The target is limonene-1,2-epoxide hydrolase from Actinomycetota: MSSAPSPAATVDAFIAAICADDLERALTMVSDDVVYDNVPVGAVEGPDGIRQVLGGFLAPATGIDWVVHRQVAEGGTVMNERTDRFEMGGTWHELPVMGVFEVADGRITLWRDYFDMAPLQALLGGG

The starting design is a 63-residue minibinder: SRELVAAAAGMIAGTFILQKDGGQRKARELTPEDLEELIRILMEQFPGLFPTPEDARDFLDSQ

The site is a largely hydrophobic stretch of the target. The binder's first helix lies along it, beginning near target Phe86, Met88, His93 and Leu120, passing Phe57, Val53 and Val41, and reaching Val44 and Gln52. The end of the binder's second helix and the following loop meet target Gln121 and Leu124. All the structures and binding effects here come from computation, and only experiments could confirm them.

We take one variant at a time and compare it with the template, meaning the best design so far.

## Variant 1: positions 1 and 14

Ser1→Asn/Gly14→Arg ranks better. At the binder's tip, Asn1 trades serine's hydrogen bond to target His93 for packing against Leu123. In the first helix, Gly14 only grazes target Val53, whereas Arg14 reaches Gln52. Arginine also favors a helix more than glycine does, which may contribute, although we cannot separate the two substitutions. Both enter the template.

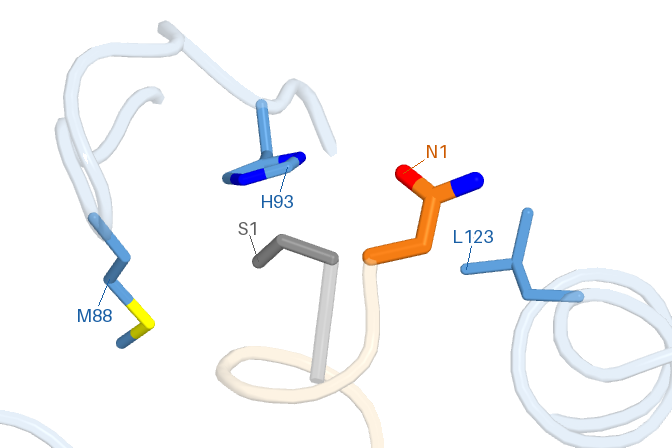
Ser1→Asn beside target Met88, His93 and Leu123, with the old side chain gray, the new one orange and target residues blue. These views use one predicted model apiece and draw its polar contacts as dashes; some don't hold up in repeat predictions, and the text doesn't count them.

## Variant 2: positions 2, 12 and 46

With Arg2→Tyr/Ile12→Trp/Phe46→Asn, predicted affinity is far lower. No reliable pose emerges, so we know only what the old residues do: Arg2 rests on target Leu124, Ile12 on Val41, and Phe46 on Met117 and Gln121. Tryptophan may be too bulky, or asparagine too small and polar to replace the ring. We keep the template.

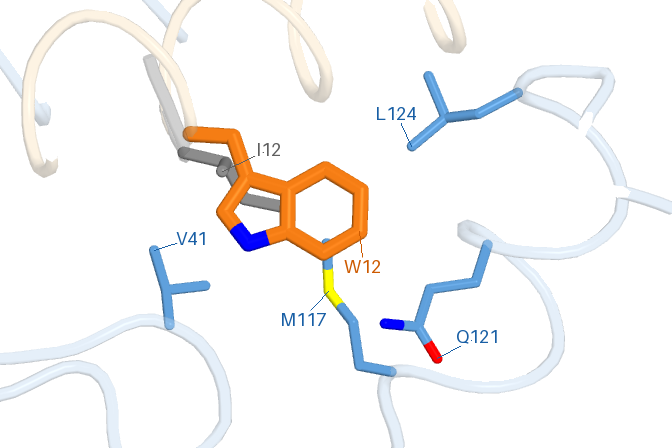
Ile12→Trp with target Val41, Met117, Gln121 and Leu124.

## Variant 3: positions 1 and 15

Asn1→Phe/Thr15→Met is a much poorer predicted binder. Yet Phe1 keeps target Leu123 and adds His93, while Met15 adds Ala43 and Val53 to threonine's partners, Val41, Gly42 and Val44. These contacts do not explain the drop. Perhaps the long methionine crowds a spot where compact threonine fits close to the target strand.

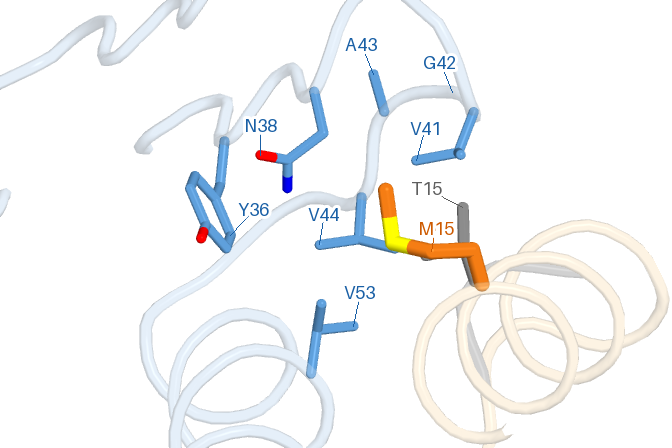
Thr15→Met among target Val41, Gly42, Ala43, Val44 and Val53.

## Variant 4: positions 45 and 47

Gln45→His/Pro47→Leu is expected to hurt badly. His45, at the end of the second helix, still hydrogen-bonds to target Gln121, now through its backbone too. Leu47 loses proline's faint touch on target Gly126, and binder Phe46 moves from target Gln121 to Leu124. Removing a rigid proline may reshape this loop, though histidine could share the blame.

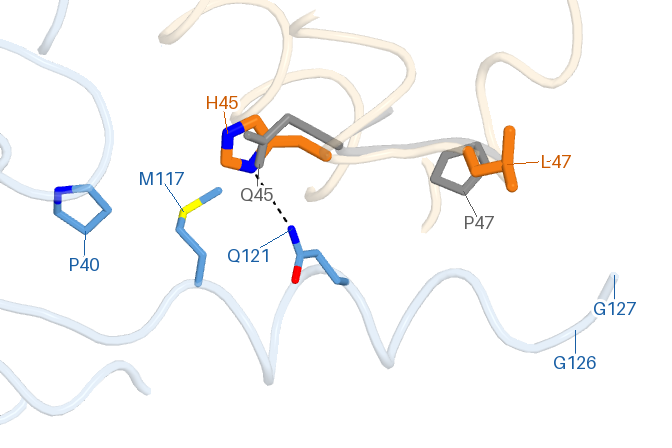
Gln45→His/Pro47→Leu near target Met117, Gln121 and Gly126.

## Variant 5: positions 14 and 15

Arg14→Leu/Thr15→Tyr ranks far worse, and the model cannot place it with confidence. In the template, Arg14 lies against target Gln52 and Thr15 against Val41, Gly42 and Val44. A second large residue at position 15 has now accompanied a steep fall, which suggests limited room, but each came with another substitution.

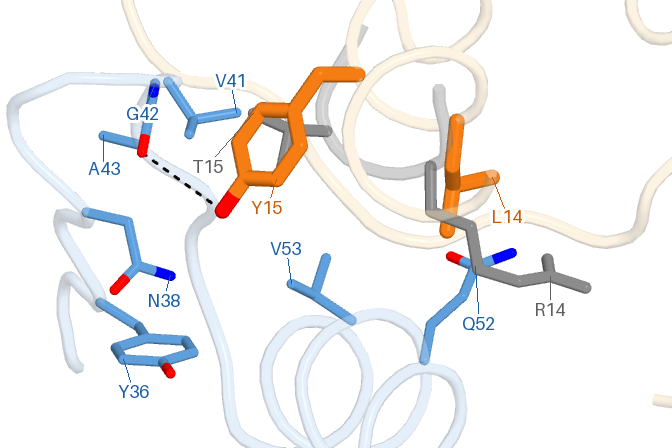
Arg14→Leu/Thr15→Tyr near target Val41, Gly42, Gln52 and Val53.

## Variant 6: positions 1 and 12

Predicted affinity is higher for Asn1→Ser/Ile12→Leu. Ser1 leaves target Leu123 and recovers the hydrogen bond to His93. Leu12 covers target Val41 as isoleucine does, but branches farther from the backbone, which generally suits a helix.

The neighbors adjust as well. Binder Arg2, Val5 and Leu49 all leave target Leu124, while Arg2 gains Leu123, Val5 gains Gln121 and Ala8 gains Leu120. The helix may be settling into a better fit. This pair goes forward, alongside Arg14.

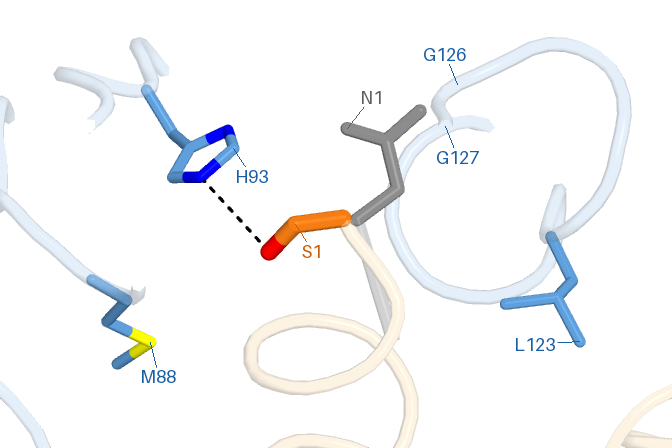
Asn1→Ser beside target Met88, His93 and Leu123.

## Variant 7: positions 25, 45 and 46

Arg25→Gln/Gln45→Met/Phe46→Asp is a far poorer predicted binder. Neutral Gln25 loses arginine's salt bridge to target Asp48. Met45 gives up the hydrogen bond to target Gln121 and only brushes Met117, and Asp46 has no lasting contact where phenylalanine leans on Gln121. Binder Arg2 and Val5 also lose their newly gained partners. Any of these losses could matter.

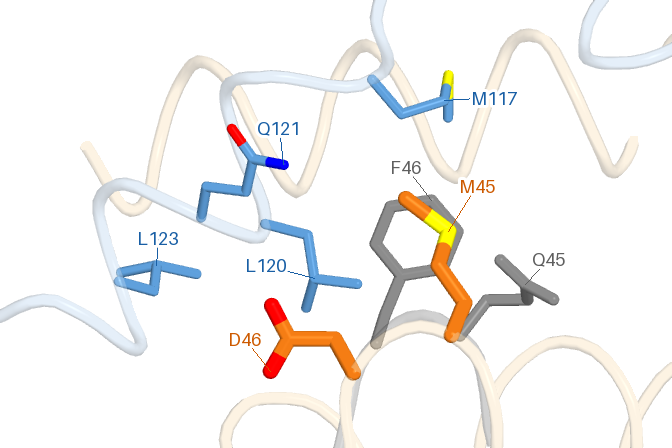
Gln45→Met/Phe46→Asp near target Met117, Leu120 and Gln121.

## Variant 8: positions 11 and 25

Met11→Ile/Arg25→Gln ranks worse. Ile11, midway along the first helix, keeps target Val53 and Phe57 but exchanges Asn38 for Val41. Gln25 again lacks the salt bridge and merely skims target Gln52. Binder Arg2 and Val5 slip back to target Leu124. The lost charge pair could be responsible, as could replacing flexible methionine with a shorter, branched side chain.

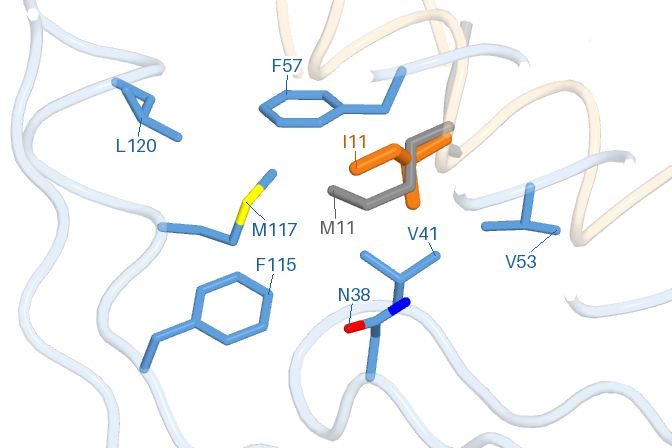
Met11→Ile among target Asn38, Val41, Val53 and Phe57.

## Variant 9: positions 12 and 49

Leu12→Ile/Leu49→Phe is expected to hurt. Position 12 touches target Val41 either way, while loop position 49 moves from target Leu123 to Leu124. Binder Arg2, Val5 and Ala8 lose the contacts that arrived in variant 6. That fits the idea that Leu12 helps seat the helix, although the larger Phe49 could also displace it.

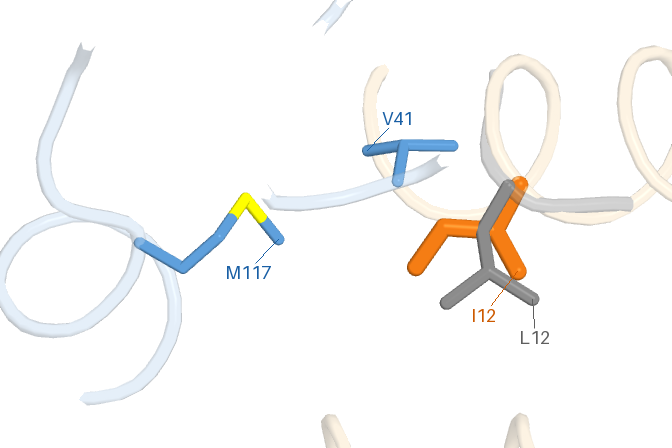
Leu12→Ile beside target Val41 and Met117.

## Variant 10: positions 14, 19 and 25

For Arg14→Tyr/Gln19→Arg/Arg25→Leu, predicted affinity is much lower, and there is no trustworthy pose. The substitutions replace Arg14, now resting on target Gly56; Gln19, which hydrogen-bonds to the backbone of target Ala43; and Arg25, the partner of target Asp48. Leucine cannot form that salt bridge, but we cannot single out a cause.

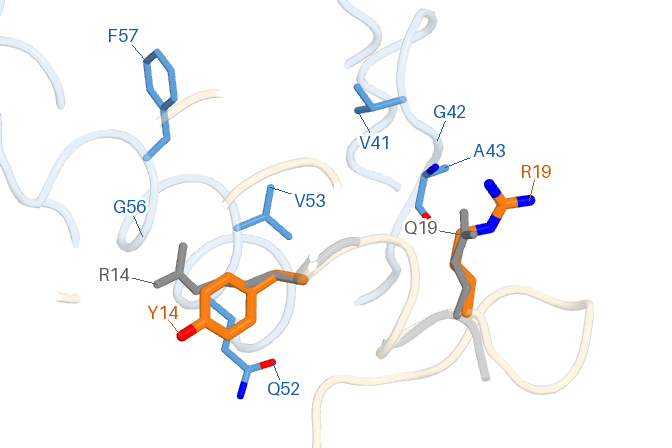
Arg14→Tyr/Gln19→Arg near target Ala43, Gln52 and Gly56.

## Variant 11: positions 4 and 48

Leu4→Ile/Gly48→Glu ranks about level with the template. Ile4 keeps target Met88, His93 and Leu120 but lets go of Phe57 and Phe86. In the binder's loop, Gly48 hardly reaches target Leu123, whereas Glu48 packs against it and hydrogen-bonds to its backbone. A gain may offset a loss, or neither may matter much. The pair is not adopted here.

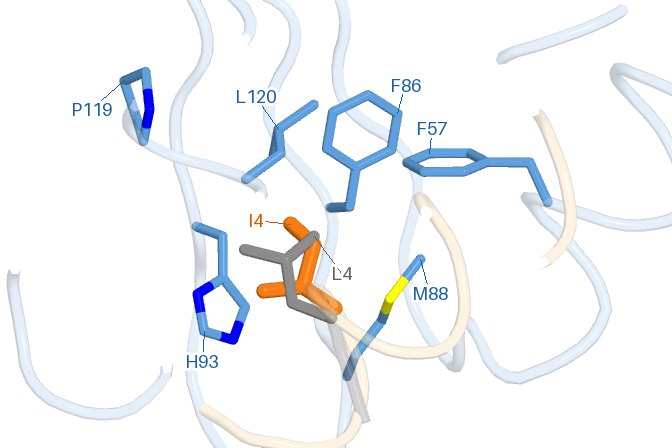
Leu4→Ile among target Phe57, Phe86, Met88, His93 and Leu120.

## Variant 12: positions 2 and 14

Arg2→Phe/Arg14→Ser leaves predicted affinity essentially unchanged. Phe2 has only a faint hold on target Leu123, and Ser14 leaves Gly56 to graze Gln52 and Val53. Even the salt bridge from binder Arg25 to target Asp48 disappears. So neither replaced arginine looks essential, and the bridge alone probably does not explain the earlier drops. The template stands.

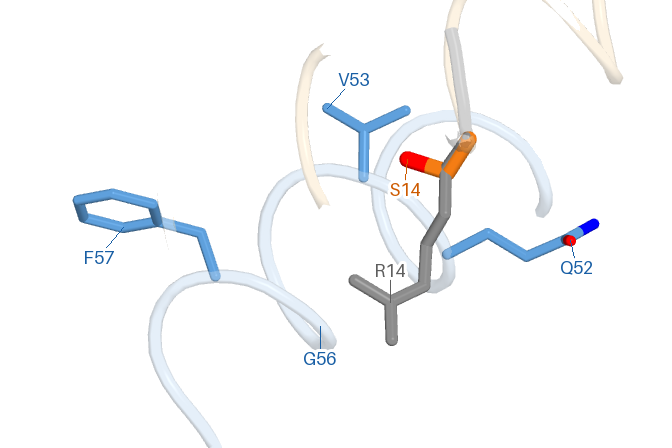
Arg14→Ser near target Gln52, Val53 and Gly56.

## Variant 13: positions 2, 11 and 18

Arg2→Lys/Met11→Pro/Leu18→Ile ranks much worse. Lys2 loses target Leu123, while Ile18 retains Val44 and Gln52. Pro11 keeps only target Phe57, giving up Asn38 and Val53. The whole binder shifts: Arg14 gains a hydrogen bond to target Gln52, but Leu4 pulls away from Phe57, Phe86 and Leu120. Proline is the likeliest cause, since it breaks a helix's backbone hydrogen bonding.

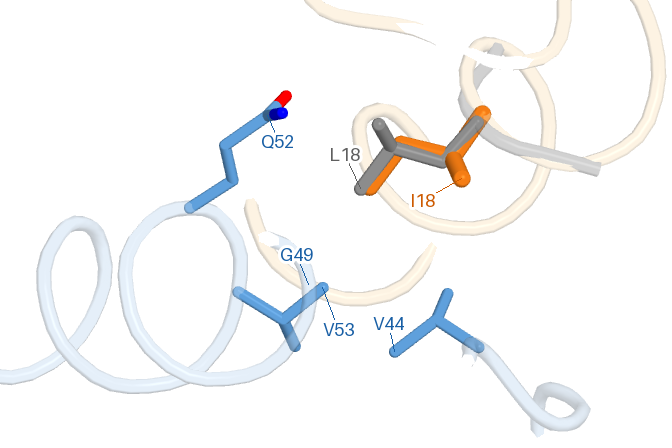
Leu18→Ile near target Val44, Gly49, Gln52 and Val53.

## Variant 14: positions 4 and 40

Leu4→Ala/Arg40→Glu is expected to make little difference, and is not kept. Position 40, in the second helix, makes no stable target contact with either charge. Ala4 touches only target His93, abandoning Phe57, Phe86, Met88 and Leu120. Binder Ser1 gains a hydrogen bond to the backbone of target Met88, which may compensate. Either way, filling this hydrophobic pocket seems less important than it looks.

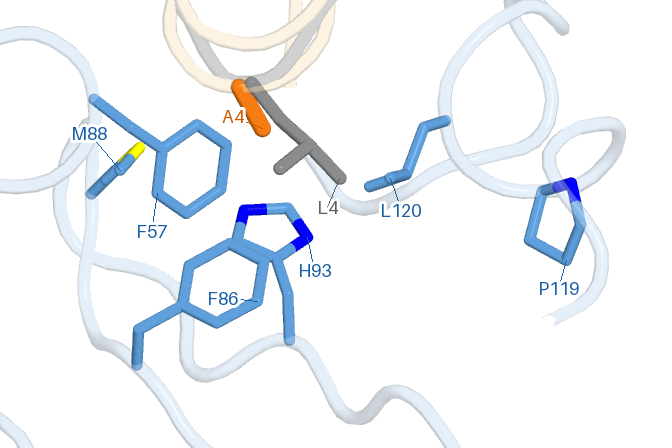
Leu4→Ala among target Phe57, Phe86, Met88, His93 and Leu120.

## Variant 15: positions 4 and 14

Predicted affinity is far lower with Leu4→Phe/Arg14→Tyr. Phe4 keeps all of leucine's partners, Tyr14 adds target Gln52 and Val53 to Gly56, and binder Ser1 gains hydrogen bonds. Binder Arg25 loses its salt bridge, but variant 12 tolerates that. The contacts therefore offer little explanation; one or both rings may simply fit awkwardly.

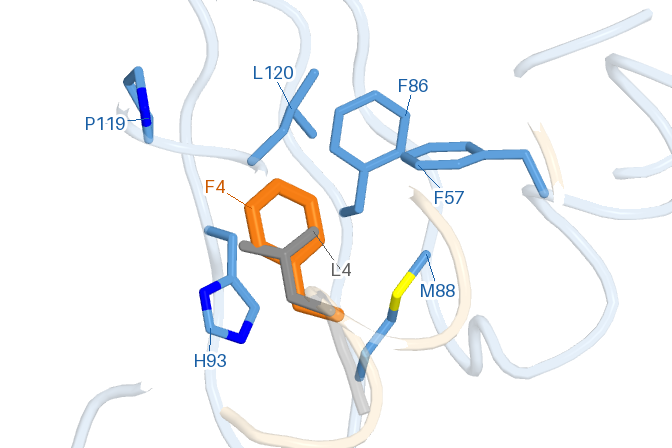
Leu4→Phe among target Phe57, Phe86, Met88, His93 and Leu120.

## Variant 16: positions 1, 4 and 18

Ser1→Asp/Leu4→Arg/Leu18→Ile is expected to hurt severely. Asp1 loses the hydrogen bond to target His93, and Ile18 keeps leucine's partners. Arg4 loses target Phe57 and Met88 while placing a charge beside Phe86 and Leu120. Binder Ala8 also leaves target Leu120. Since alanine is tolerated at position 4, burying a bulky charged group is a more plausible cost than lost packing, though the other substitutions may contribute.

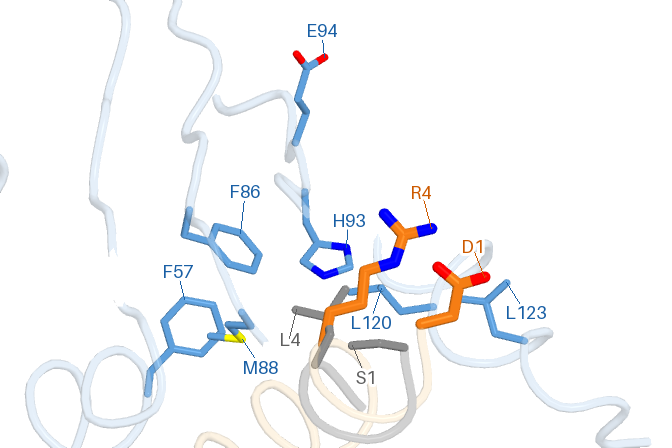
Ser1→Asp/Leu4→Arg near target Phe57, Phe86, His93 and Leu120.

## Variant 17: positions 1, 3 and 5

Ser1→Thr/Glu3→Ile/Val5→Trp is a poorer predicted binder. Thr1 just brushes target His93, without the hydrogen bond. Ile3 packs against target Pro60 and Met88, improving on glutamate's light contact. Trp5 keeps target Gln121 but swaps Leu123 for Ala122, and binder Arg2 loses Leu123 too. The extra hydrophobic surface apparently does not repay what is disturbed.

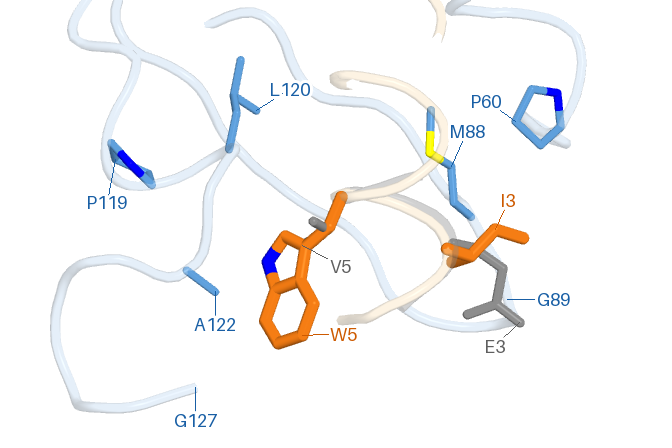
Glu3→Ile/Val5→Trp near target Pro60, Met88 and Ala122.

## Variant 18: positions 4, 18 and 49

Leu4→Ile/Leu18→Tyr/Leu49→Asp ranks worse. Ile4 loses only target Met88. Tyr18 extends beyond target Val44 and Gln52 to Asp48 and Gly49, and hydrogen-bonds to the backbones of Glu45 and Gly49, but binder Thr15 loses target Val44. Meanwhile binder Asp49, Arg2 and Val5 all lose target Leu123. Replacing a leucine with a charge beside that hydrophobic residue may outweigh the tyrosine's gains.

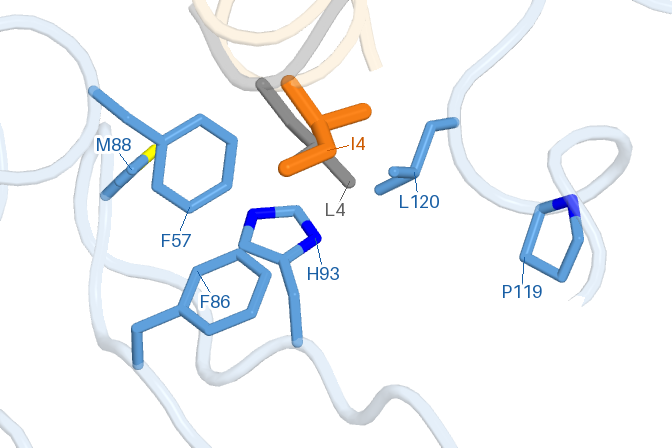
Leu4→Ile with target Phe57, Phe86, Met88, His93 and Leu120.

## Variant 19: positions 4, 22 and 48

Leu4→Ile/Gly22→Pro/Gly48→Glu is a better predicted binder. Ile4 keeps all its pocket partners except target Phe57, and Glu48 again packs against target Leu123 and bonds to its backbone.

Variant 11 has those same two substitutions and no gain, so Pro22 makes the difference in this setting. Like the glycine it replaces, it has no steady contact with the target. It may stiffen the loop carrying binder Arg25, which now also lies against target Gln52. All three substitutions are kept.

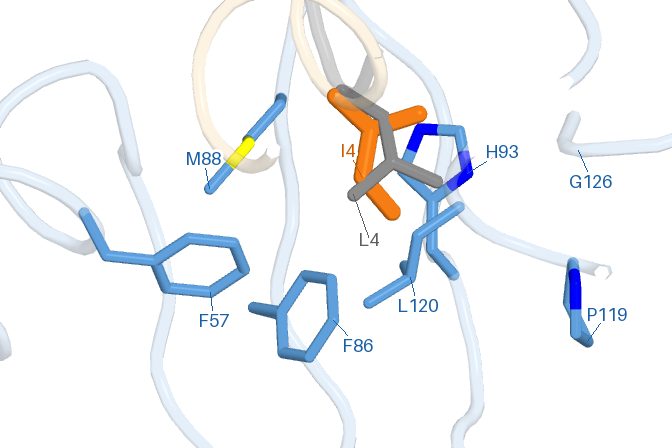
Leu4→Ile near target Phe57, Phe86, Met88, His93 and Leu120.

## What the target asks of a binder

That variant is the best design overall: SREIVAAAAGMLARTFILQKDPGQRKARELTPEDLEELIRILMEQFPELFPTPEDARDFLDSQ

It differs from the start by Leu4→Ile/Ile12→Leu/Gly14→Arg/Gly22→Pro/Gly48→Glu, ranks far better, and has a confidently predicted interface.

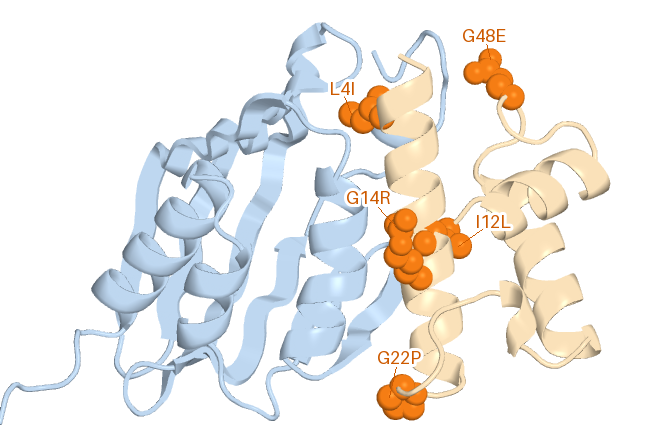
The final complex, with the target pale blue, the binder pale orange and side chains that differ from the start as orange spheres.

The predictions favor an unbroken first helix with modestly sized side chains facing the target. Binder position 4 takes isoleucine or leucine near target Phe86, Met88 and Leu120, and tolerates alanine. Met11 covers target Val53 and Phe57, Leu12 covers Val41, compact Thr15 fits against Val41, Gly42 and Val44, and Leu18 meets Val44 and Gln52. Position 14 accepts polar arginine or serine.

Around that core, the favored design places polar partners: binder Ser1 for target His93, Gln19 for the Ala43 backbone, Arg25 for Asp48, Gln45 for Gln121 and Glu48 for the Leu123 backbone. It also retains hydrophobic Phe46 and Leu49, with prolines at loop positions 22 and 47.

The predictions discourage large rings at binder positions 4, 12, 14 and 15, proline at 11, and charges at 4, 46 and 49. Those warnings all come from combined substitutions, so each is tentative. Across this site, a well-seated helix and steady loops appear to count for more than extra contacts.